# Antibody mutations against an NTF2 fold protein

The binder, an antibody Fv, covered a stretch of β-sheet and a neighboring helix on an NTF2 fold domain-containing protein from Enterobacteriaceae. This surface offered exposed backbone along a strand, aromatic and aliphatic side chains, and several charged groups. All structures and binding changes came from computational prediction and scoring, with no laboratory measurement.

Target: MDFLVNSREMALELSYVYVKYIYGKEKAEFQKPYSITDDNAYWKIEGKKPETLGGNFTILIAKKDGQVLNVIHTK

Starting design: VH: QVQLVQSGAEVKETGESLNISCKVSGNSFTDYFISWVRQMPGNGLEWMGRIYPENSLTNYRPSFQGHVTISADKSTSTAYLQWRSLKASDTAMYYCARSDKYDKEIGESYISFAIWGQGTMVTVSS VL: EIVMTQSPLTLPVTPGAPASISCRSSQSLLLNDEDNFLDWYLQKPGQSPQLLIYLASIRASGVPDRFSGSGSGTDFTLKISRVEAEDVGVYYCMQSLVGYDFGQGTRLEIK

In silico complex, binder last:
Amino acid sequence: MDFLVNSREMALELSYVYVKYIYGKEKAEFQKPYSITDDNAYWKIEGKKPETLGGNFTILIAKKDGQVLNVIHTK
Amino acid sequence: QVQLVQSGAEVKETGESLNISCKVSGNSFTDYFISWVRQMPGNGLEWMGRIYPENSLTNYRPSFQGHVTISADKSTSTAYLQWRSLKASDTAMYYCARSDKYDKEIGESYISFAIWGQGTMVTVSS
Amino acid sequence: EIVMTQSPLTLPVTPGAPASISCRSSQSLLLNDEDNFLDWYLQKPGQSPQLLIYLASIRASGVPDRFSGSGSGTDFTLKISRVEAEDVGVYYCMQSLVGYDFGQGTRLEIK
């Protein structure tokens, strides 16, 4: 099966773009470095939890075509 | 108060094109996802896809990708579901529903479908 | 896609009696050991669906407290402590973690 988003590096770059335009550039930058998990058919990317109050994003990106399967920000 | 008002019922023939609409009243169109949900006669609910109108980011259930197009017009606060060529199996009730990008930090915004349109019945005859 | 399986598919209930509906998912809906992305909806006859419960257990605004949700991971339950005539309709669970998938529905009927 051919996947468009077939590397961790591509998934991480794509996640930054999505988070920036959904939650804003400040959150996208502030929560670096991102962590990434390979969940078979999709990548799970998480922002770094801040040391202070606040939460982080989680974004699920389909490997096949790069679609945003979910985007969530918790505290 | 936010409302989703859908276009009226449609009676069409196979092979015809169709564009149905979902107009969001109020001041919150671009910051929310709009989904389309199909309900075939006598059957359950099926999510078709969604759009984030601010940037036109779209997601489709794989079975609908290539068969329908979801779009939005920010100037009219309206989302659309479009077919280039209708099939008899497209006969169904179609709902639009609004959800938020989930951000528990900022408040009670949730990705659940809290607000639904009234539905648009589409009947396709051969 | 996540398969959502409801039981029972038809639930006849005497007015005033409790009701319970099960929903099982083919994958865990628990994200980061925090929240379960499972909703419950009611579609009354001739109406649009309405949200009852989100995040597995939180009642939506305006939903009577006789409705409650519970469960985690792959097993979830909707309970109605005392069924009223207005509760008639089809109940759907829906996962909201990876796209959206509805269960096949449970038709609640007054007998």

Numbering is sequential along each chain. Binder residues are marked VH or VL, and unmarked residues belong to the target.

## 1. VH N55F + VH S109T

VH Asn55 in CDR-H2 grazed the helix at Tyr21, while VH Ser109 in CDR-H3 had no consistent contact. Predicted binding was stronger, and this candidate became the running best. VH Phe55 packed against Tyr21 and VH Thr109 brushed Ile72, although VL links to Glu46 and Lys49 were lost. Aromatic packing plausibly helped, but neither mutation was tested alone.

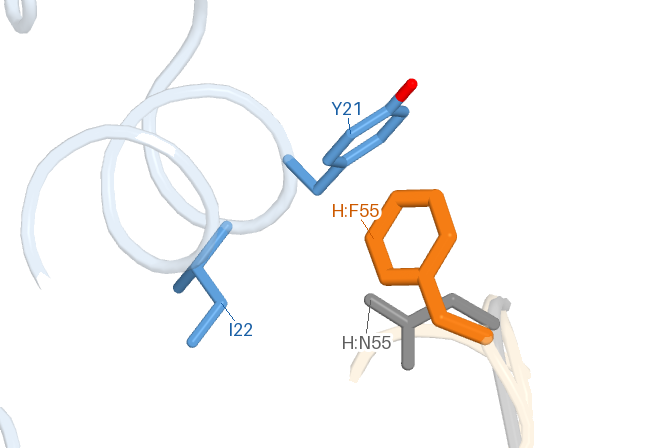
VH N55F beside Tyr21 and Ile22, with the old side chain gray, the new one orange and target residues blue. In every panel, a dashed line is a polar contact in that particular model; the description keeps to bonds found in a majority of the models.

## 2. VH E108Q + VL N32Y

The backbone of VH Glu108 hydrogen-bonded to Tyr23 and His73, and VL Asn32 in CDR-L1 bonded to Lys44 and Thr58. The candidate was inferior by the score and was dropped. VH Gln108 lost contact, while VL Tyr32 kept Thr58 but exchanged Lys44 for Glu46 and Thr74. Either change could have been responsible.

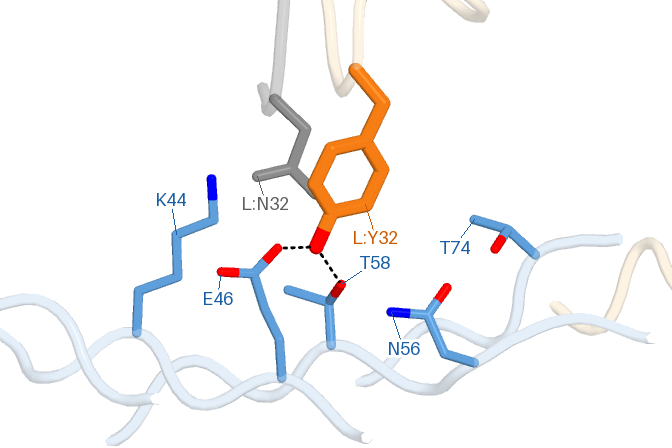
VL N32Y with Lys44, Glu46, Thr58 and Thr74.

## 3. VH I106S + VL V98S

VH Ile106 lightly touched Ile72, His73 and Thr74, and VL Val98 in CDR-L3 packed against Tyr42 and Leu69. The pair was predicted to destabilize the complex severely. No reliable pose emerged, perhaps because serine could not replace the nonpolar packing.

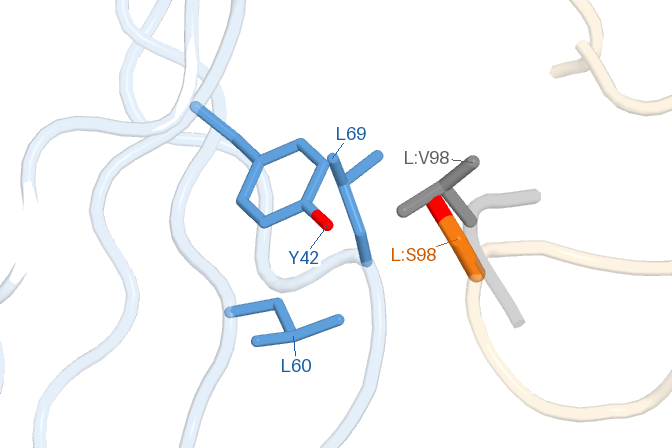
VL V98S with Tyr42, Leu60 and Leu69.

## 4. VH L57F

VH Leu57 in CDR-H2 rested against Tyr18 and Val68. Predicted binding was essentially unchanged, so leucine stayed. The ring kept Tyr18 and reached Ile22 in place of Val68, apparently an even trade.

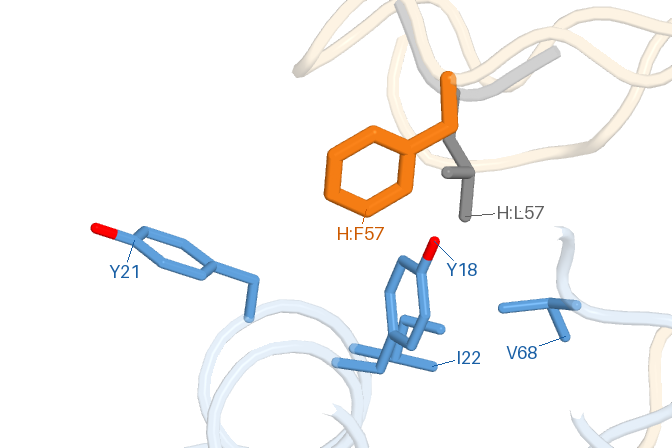
VH L57F among Tyr18, Tyr21, Ile22 and Val68.

## 5. VH T58K + VL L31I

VH Thr58 skimmed Gln67, while VL Leu31 in CDR-L1 lay against Thr58 and Ile72 on the target's sheet. Predicted binding was far weaker, with no dependable pose. Isoleucine branches closer to the backbone and may have fitted poorly, though the lysine could also have contributed.

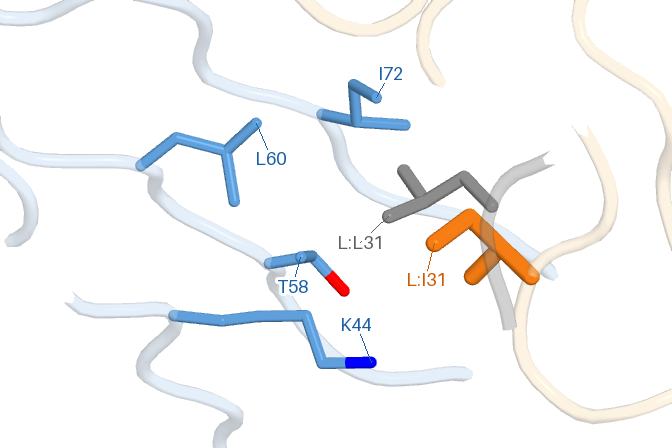
VL L31I with Lys44, Thr58, Leu60 and Ile72.

## 6. VL N32L

VL Asn32 hydrogen-bonded to Lys44 and Thr58. This single mutation was predicted to destabilize the complex greatly, and the pose became uncertain. Leucine is similar in size but cannot form side-chain hydrogen bonds, suggesting that this patch needed a polar partner.

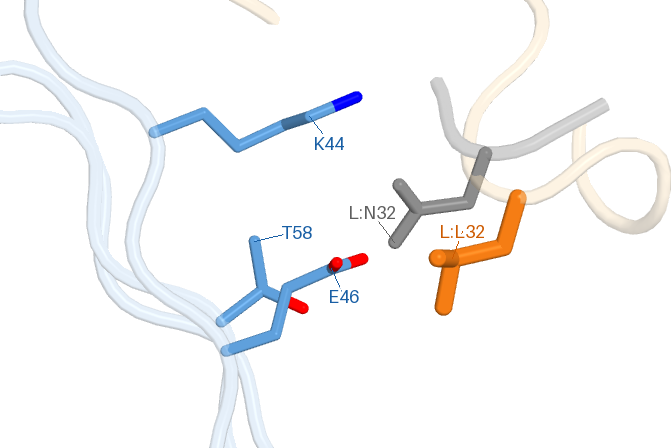
VL N32L with Lys44, Glu46 and Thr58.

## 7. VH L57R + VH G107V

VH Leu57 packed against Tyr18 and Val68, and VH Gly107 grazed His73, Thr74 and Lys75. By the score, the candidate was far inferior, and it had no trustworthy pose. A charge on a hydrophobic patch or crowding in CDR-H3 might explain this.

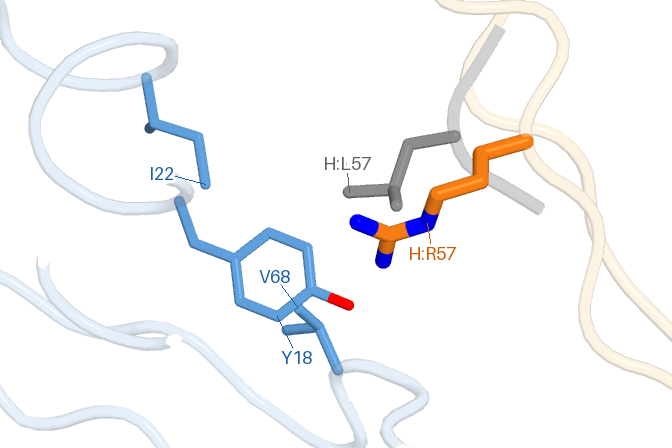
VH L57R with Tyr18, Ile22 and Val68.

## 8. VH G107A + VH E108D

VH Gly107 sat loosely by the target's C-terminus, and VH Glu108 made backbone bonds to Tyr23 and His73. The score hardly moved, and the running best stood. Neither replacement held a contact, while VL Asn32 regained Glu46. Those CDR-H3 contacts therefore seemed replaceable.

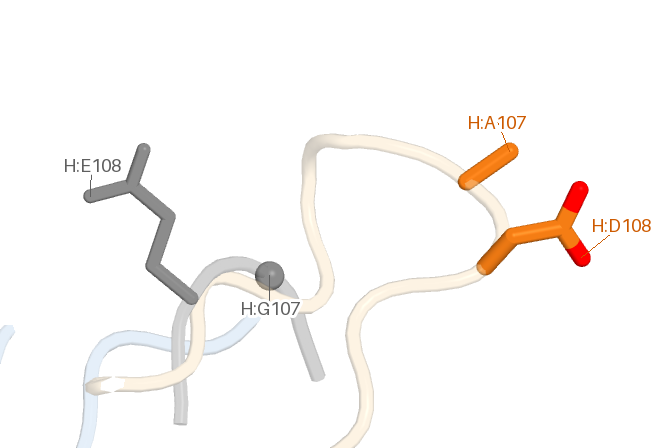
VH G107A + VH E108D, with the old binder overlaid on the new pose and no target residue near enough to draw.

## 9. VH T58R + VL G99L

VH Thr58 and CDR-L3's VL Gly99 only brushed Gln67 and Leu69, respectively. Together the mutations were predicted to stabilize the complex, and both were carried forward. VL Leu99 packed against Leu69 and hydrogen-bonded to it, backbone to backbone. VH Arg58 stayed peripheral, and nearby residues lost some contact with Gln67. The leucine's packing was the likelier benefit, though it was not isolated.

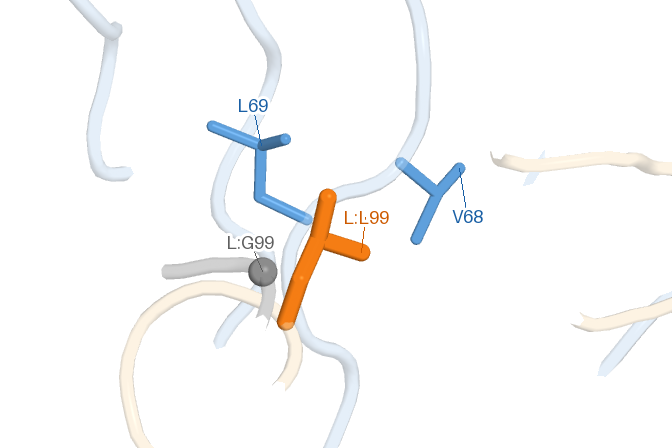
VL G99L beside Val68 and Leu69.

## 10. VH R50N + VL L31A

VH Arg50 in CDR-H2 bonded to the Val68 backbone, and VL Leu31 covered Thr58 and Ile72. Predicted binding became much weaker, and no credible pose was found. Both replacements were shorter and may have fallen short of their partners.

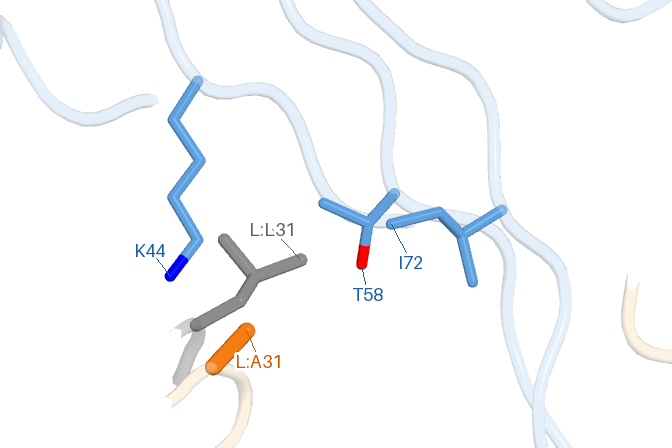
VL L31A with Lys44, Thr58 and Ile72.

## 11. VH L57V + VH K104Y

VH Leu57 contacted Tyr18 and Val68, while VH Lys104 in CDR-H3 paired its backbone with His73. The candidate proved inferior by the score. VH Tyr104 kept that bond and added Thr74 and Lys75, but VH Val57 lost contact and VH Phe55 came off Ile22, which it had packed against in the running best. Valine was probably too short.

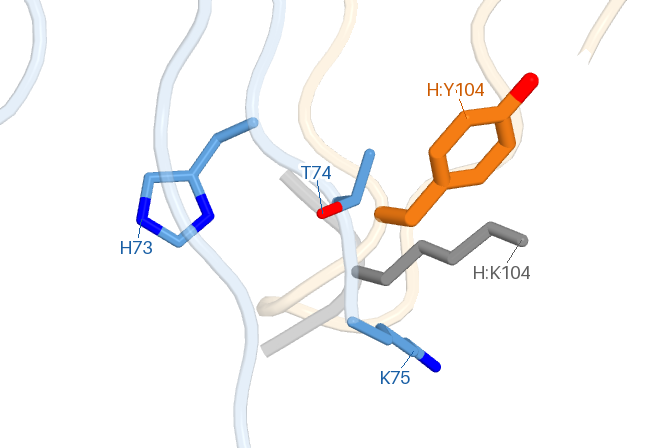
VH K104Y with His73, Thr74 and Lys75.

## 12. VH N59F + VL L31I

VH Asn59 in CDR-H2 hydrogen-bonded to Gln67 and the Val68 backbone, and VL Leu31 packed against Thr58 and Ile72. The pair was predicted to be strongly destabilizing. VH Phe59 touched Val68 without either bond, VL Ile31 moved to Lys44, and VL Asn32 lost Thr58. This second large drop with VL L31I cast suspicion on it, although the missing VH bonds could also account for the result.

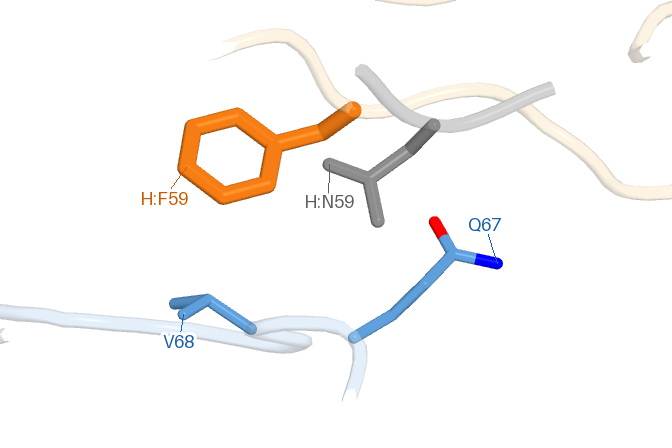
VH N59F with Gln67 and Val68.

## 13. VH F55D + VH R58T

VH Phe55 packed against Tyr21 and Ile22, while VH Arg58 grazed Gln67. Predicted binding was far weaker. VH Asp55 scarcely reached Tyr21, the restored VH Thr58 stayed marginal, and VL Leu31 lost its packing on the target's Thr58. Replacing a ring with a charge at the hydrophobic helix face was the likely cost.

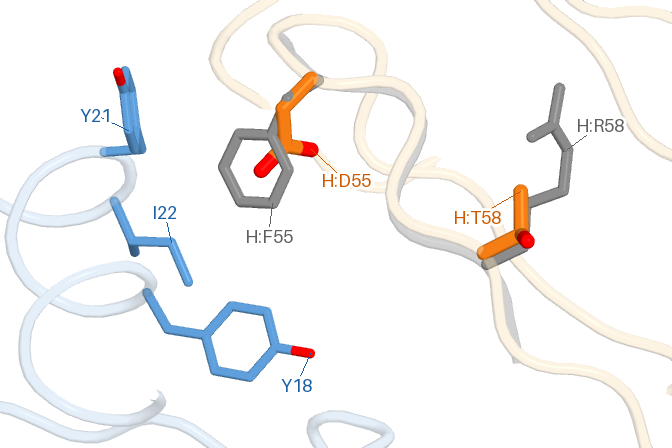
VH F55D + VH R58T, shown with Tyr18, Tyr21 and Ile22.

## 14. VH Y52E + VH E105T

VH Tyr52 in CDR-H2 had no persistent contact, whereas VH Glu105 in CDR-H3 formed a salt bridge with Lys27, bonded to the Gly55 backbone and touched His73. These mutations were predicted to destabilize the complex. Neither new residue engaged the target, and the pose shifted. New CDR-H3 packing apparently did not offset the lost polar contacts.

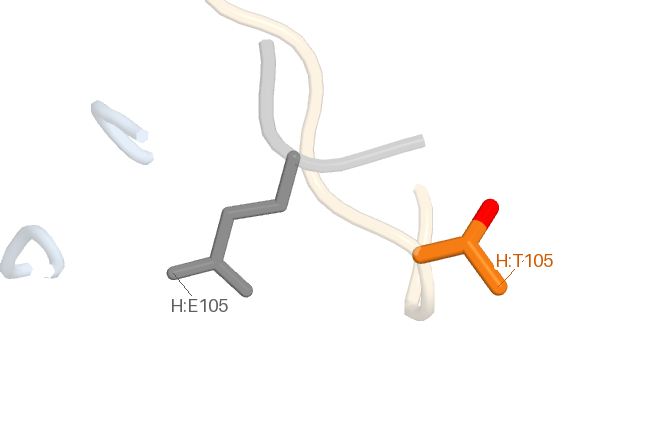
VH E105T, with the old binder overlaid on the new pose and no target residue near enough to draw.

## 15. VH F55D + VH K104E

VH Phe55 covered Tyr21 and Ile22, and VH Lys104 shared a backbone bond with His73. The score placed this candidate far below the running best. VH Glu104 preserved the bond and touched Lys75, but VH Asp55 disengaged. As in candidate 13, the missing ring was the main suspect.

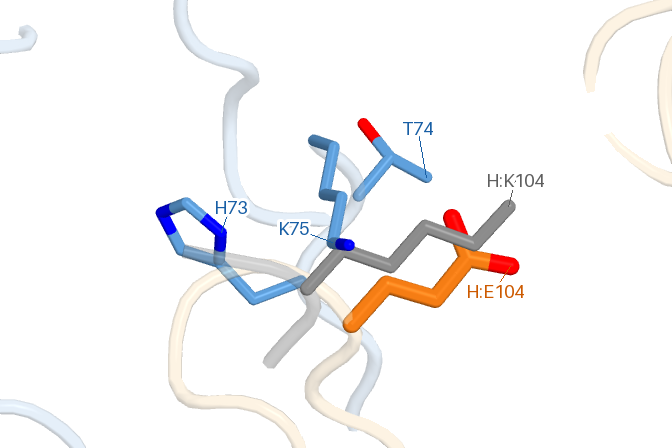
VH K104E with His73, Thr74 and Lys75.

## 16. VH L57M + VL S96H

VH Leu57 lay against Tyr18 and Val68, and the backbone of VL Ser96 in CDR-L3 bonded to Asn70. The candidate was superior by the score and became the running best. Both replacements kept the same partners, so the contacts did not explain the gain.

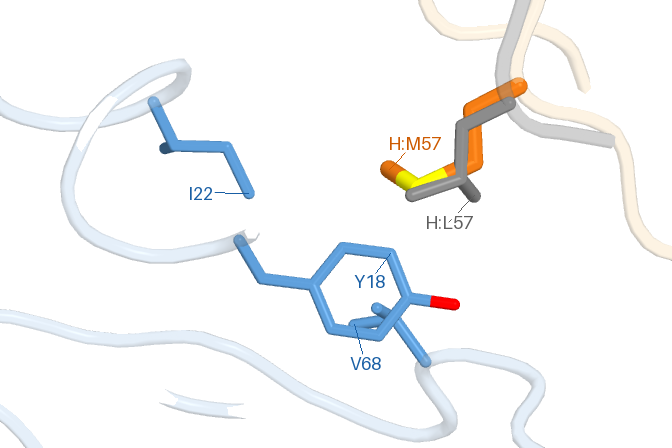
VH L57M with Tyr18, Ile22 and Val68.

## 17. VL F37L

VL Phe37 in CDR-L1 packed against Ile72. Predicted binding was stronger with leucine, which was kept. It only brushed Asn70 and Ile72, but VH Asp103 gained a backbone bond with His73 and packing against Thr74. The smaller side chain may have let CDR-H3 settle against the strand.

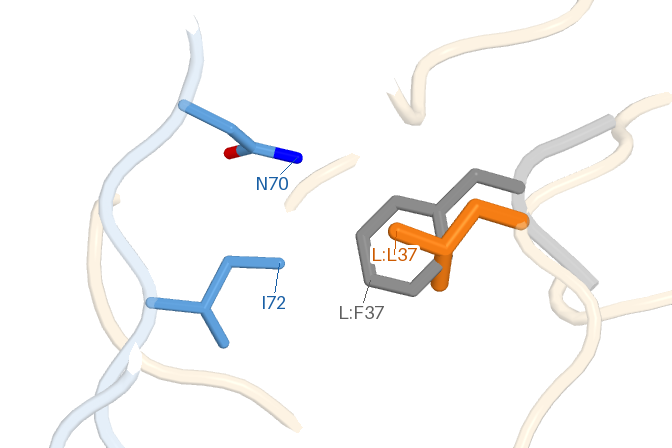
VL F37L with Asn70 and Ile72.

## 18. VH F55Y + VL L99I

VH Phe55 packed against Tyr21 and Ile22, while VL Leu99 packed against Leu69 and bonded to its backbone. The candidate was inferior by the score and was set aside. VL Ile99 retained both interactions, and VH Tyr55 gained a bond to the Tyr21 backbone but lost Ile22. That packing may have mattered more than the new bond.

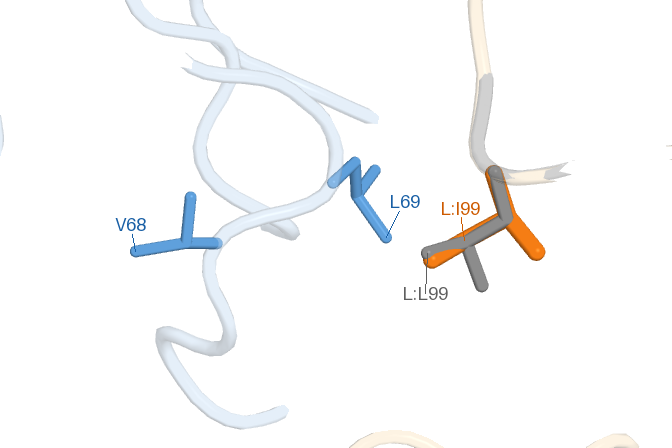
VL L99I beside Val68 and Leu69.

## The resulting design

Candidate 17 was the overall best, with a confidently modelled interface and far stronger predicted binding than the start. It carried VH N55F + L57M + T58R + S109T and VL F37L + S96H + G99L.

Final design: VH: QVQLVQSGAEVKETGESLNISCKVSGNSFTDYFISWVRQMPGNGLEWMGRIYPEFSMRNYRPSFQGHVTISADKSTSTAYLQWRSLKASDTAMYYCARSDKYDKEIGETYISFAIWGQGTMVTVSS VL: EIVMTQSPLTLPVTPGAPASISCRSSQSLLLNDEDNLLDWYLQKPGQSPQLLIYLASIRASGVPDRFSGSGSGTDFTLKISRVEAEDVGVYYCMQHLVLYDFGQGTRLEIK

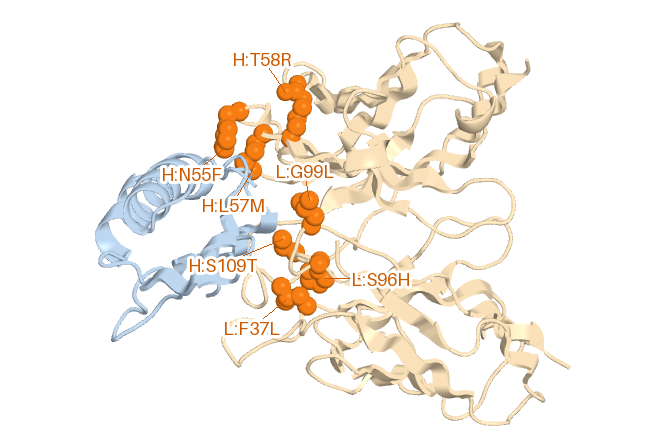
The whole final complex, with the target pale blue, the binder pale orange and side chains that differ from the start as orange spheres.

## What this target wants

The predictions favored hydrogen bonding along the stretch from Gln67 to His73, supplied by the VH Arg50 and VH Asn59 side chains and the CDR-L3 and CDR-H3 backbones. Around it they favored hydrophobic packing: VH Phe55 on Tyr21 and Ile22, a sizeable nonpolar residue such as VH Met57 on Tyr18 and Val68, VL Val98 and VL Leu99 on Leu69, and VL Leu31 on Thr58.

Single mutations gave the clearest evidence, favoring polar asparagine over leucine at VL 32, facing Lys44, Glu46 and Thr58, and leucine over phenylalanine at VL 37. Paired mutations argued more tentatively against a charge at VH 55 or VH 57, against shortening VH 57 or VL 31, against isoleucine at VL 31, and against removing the side chains that bonded to the Val68 backbone.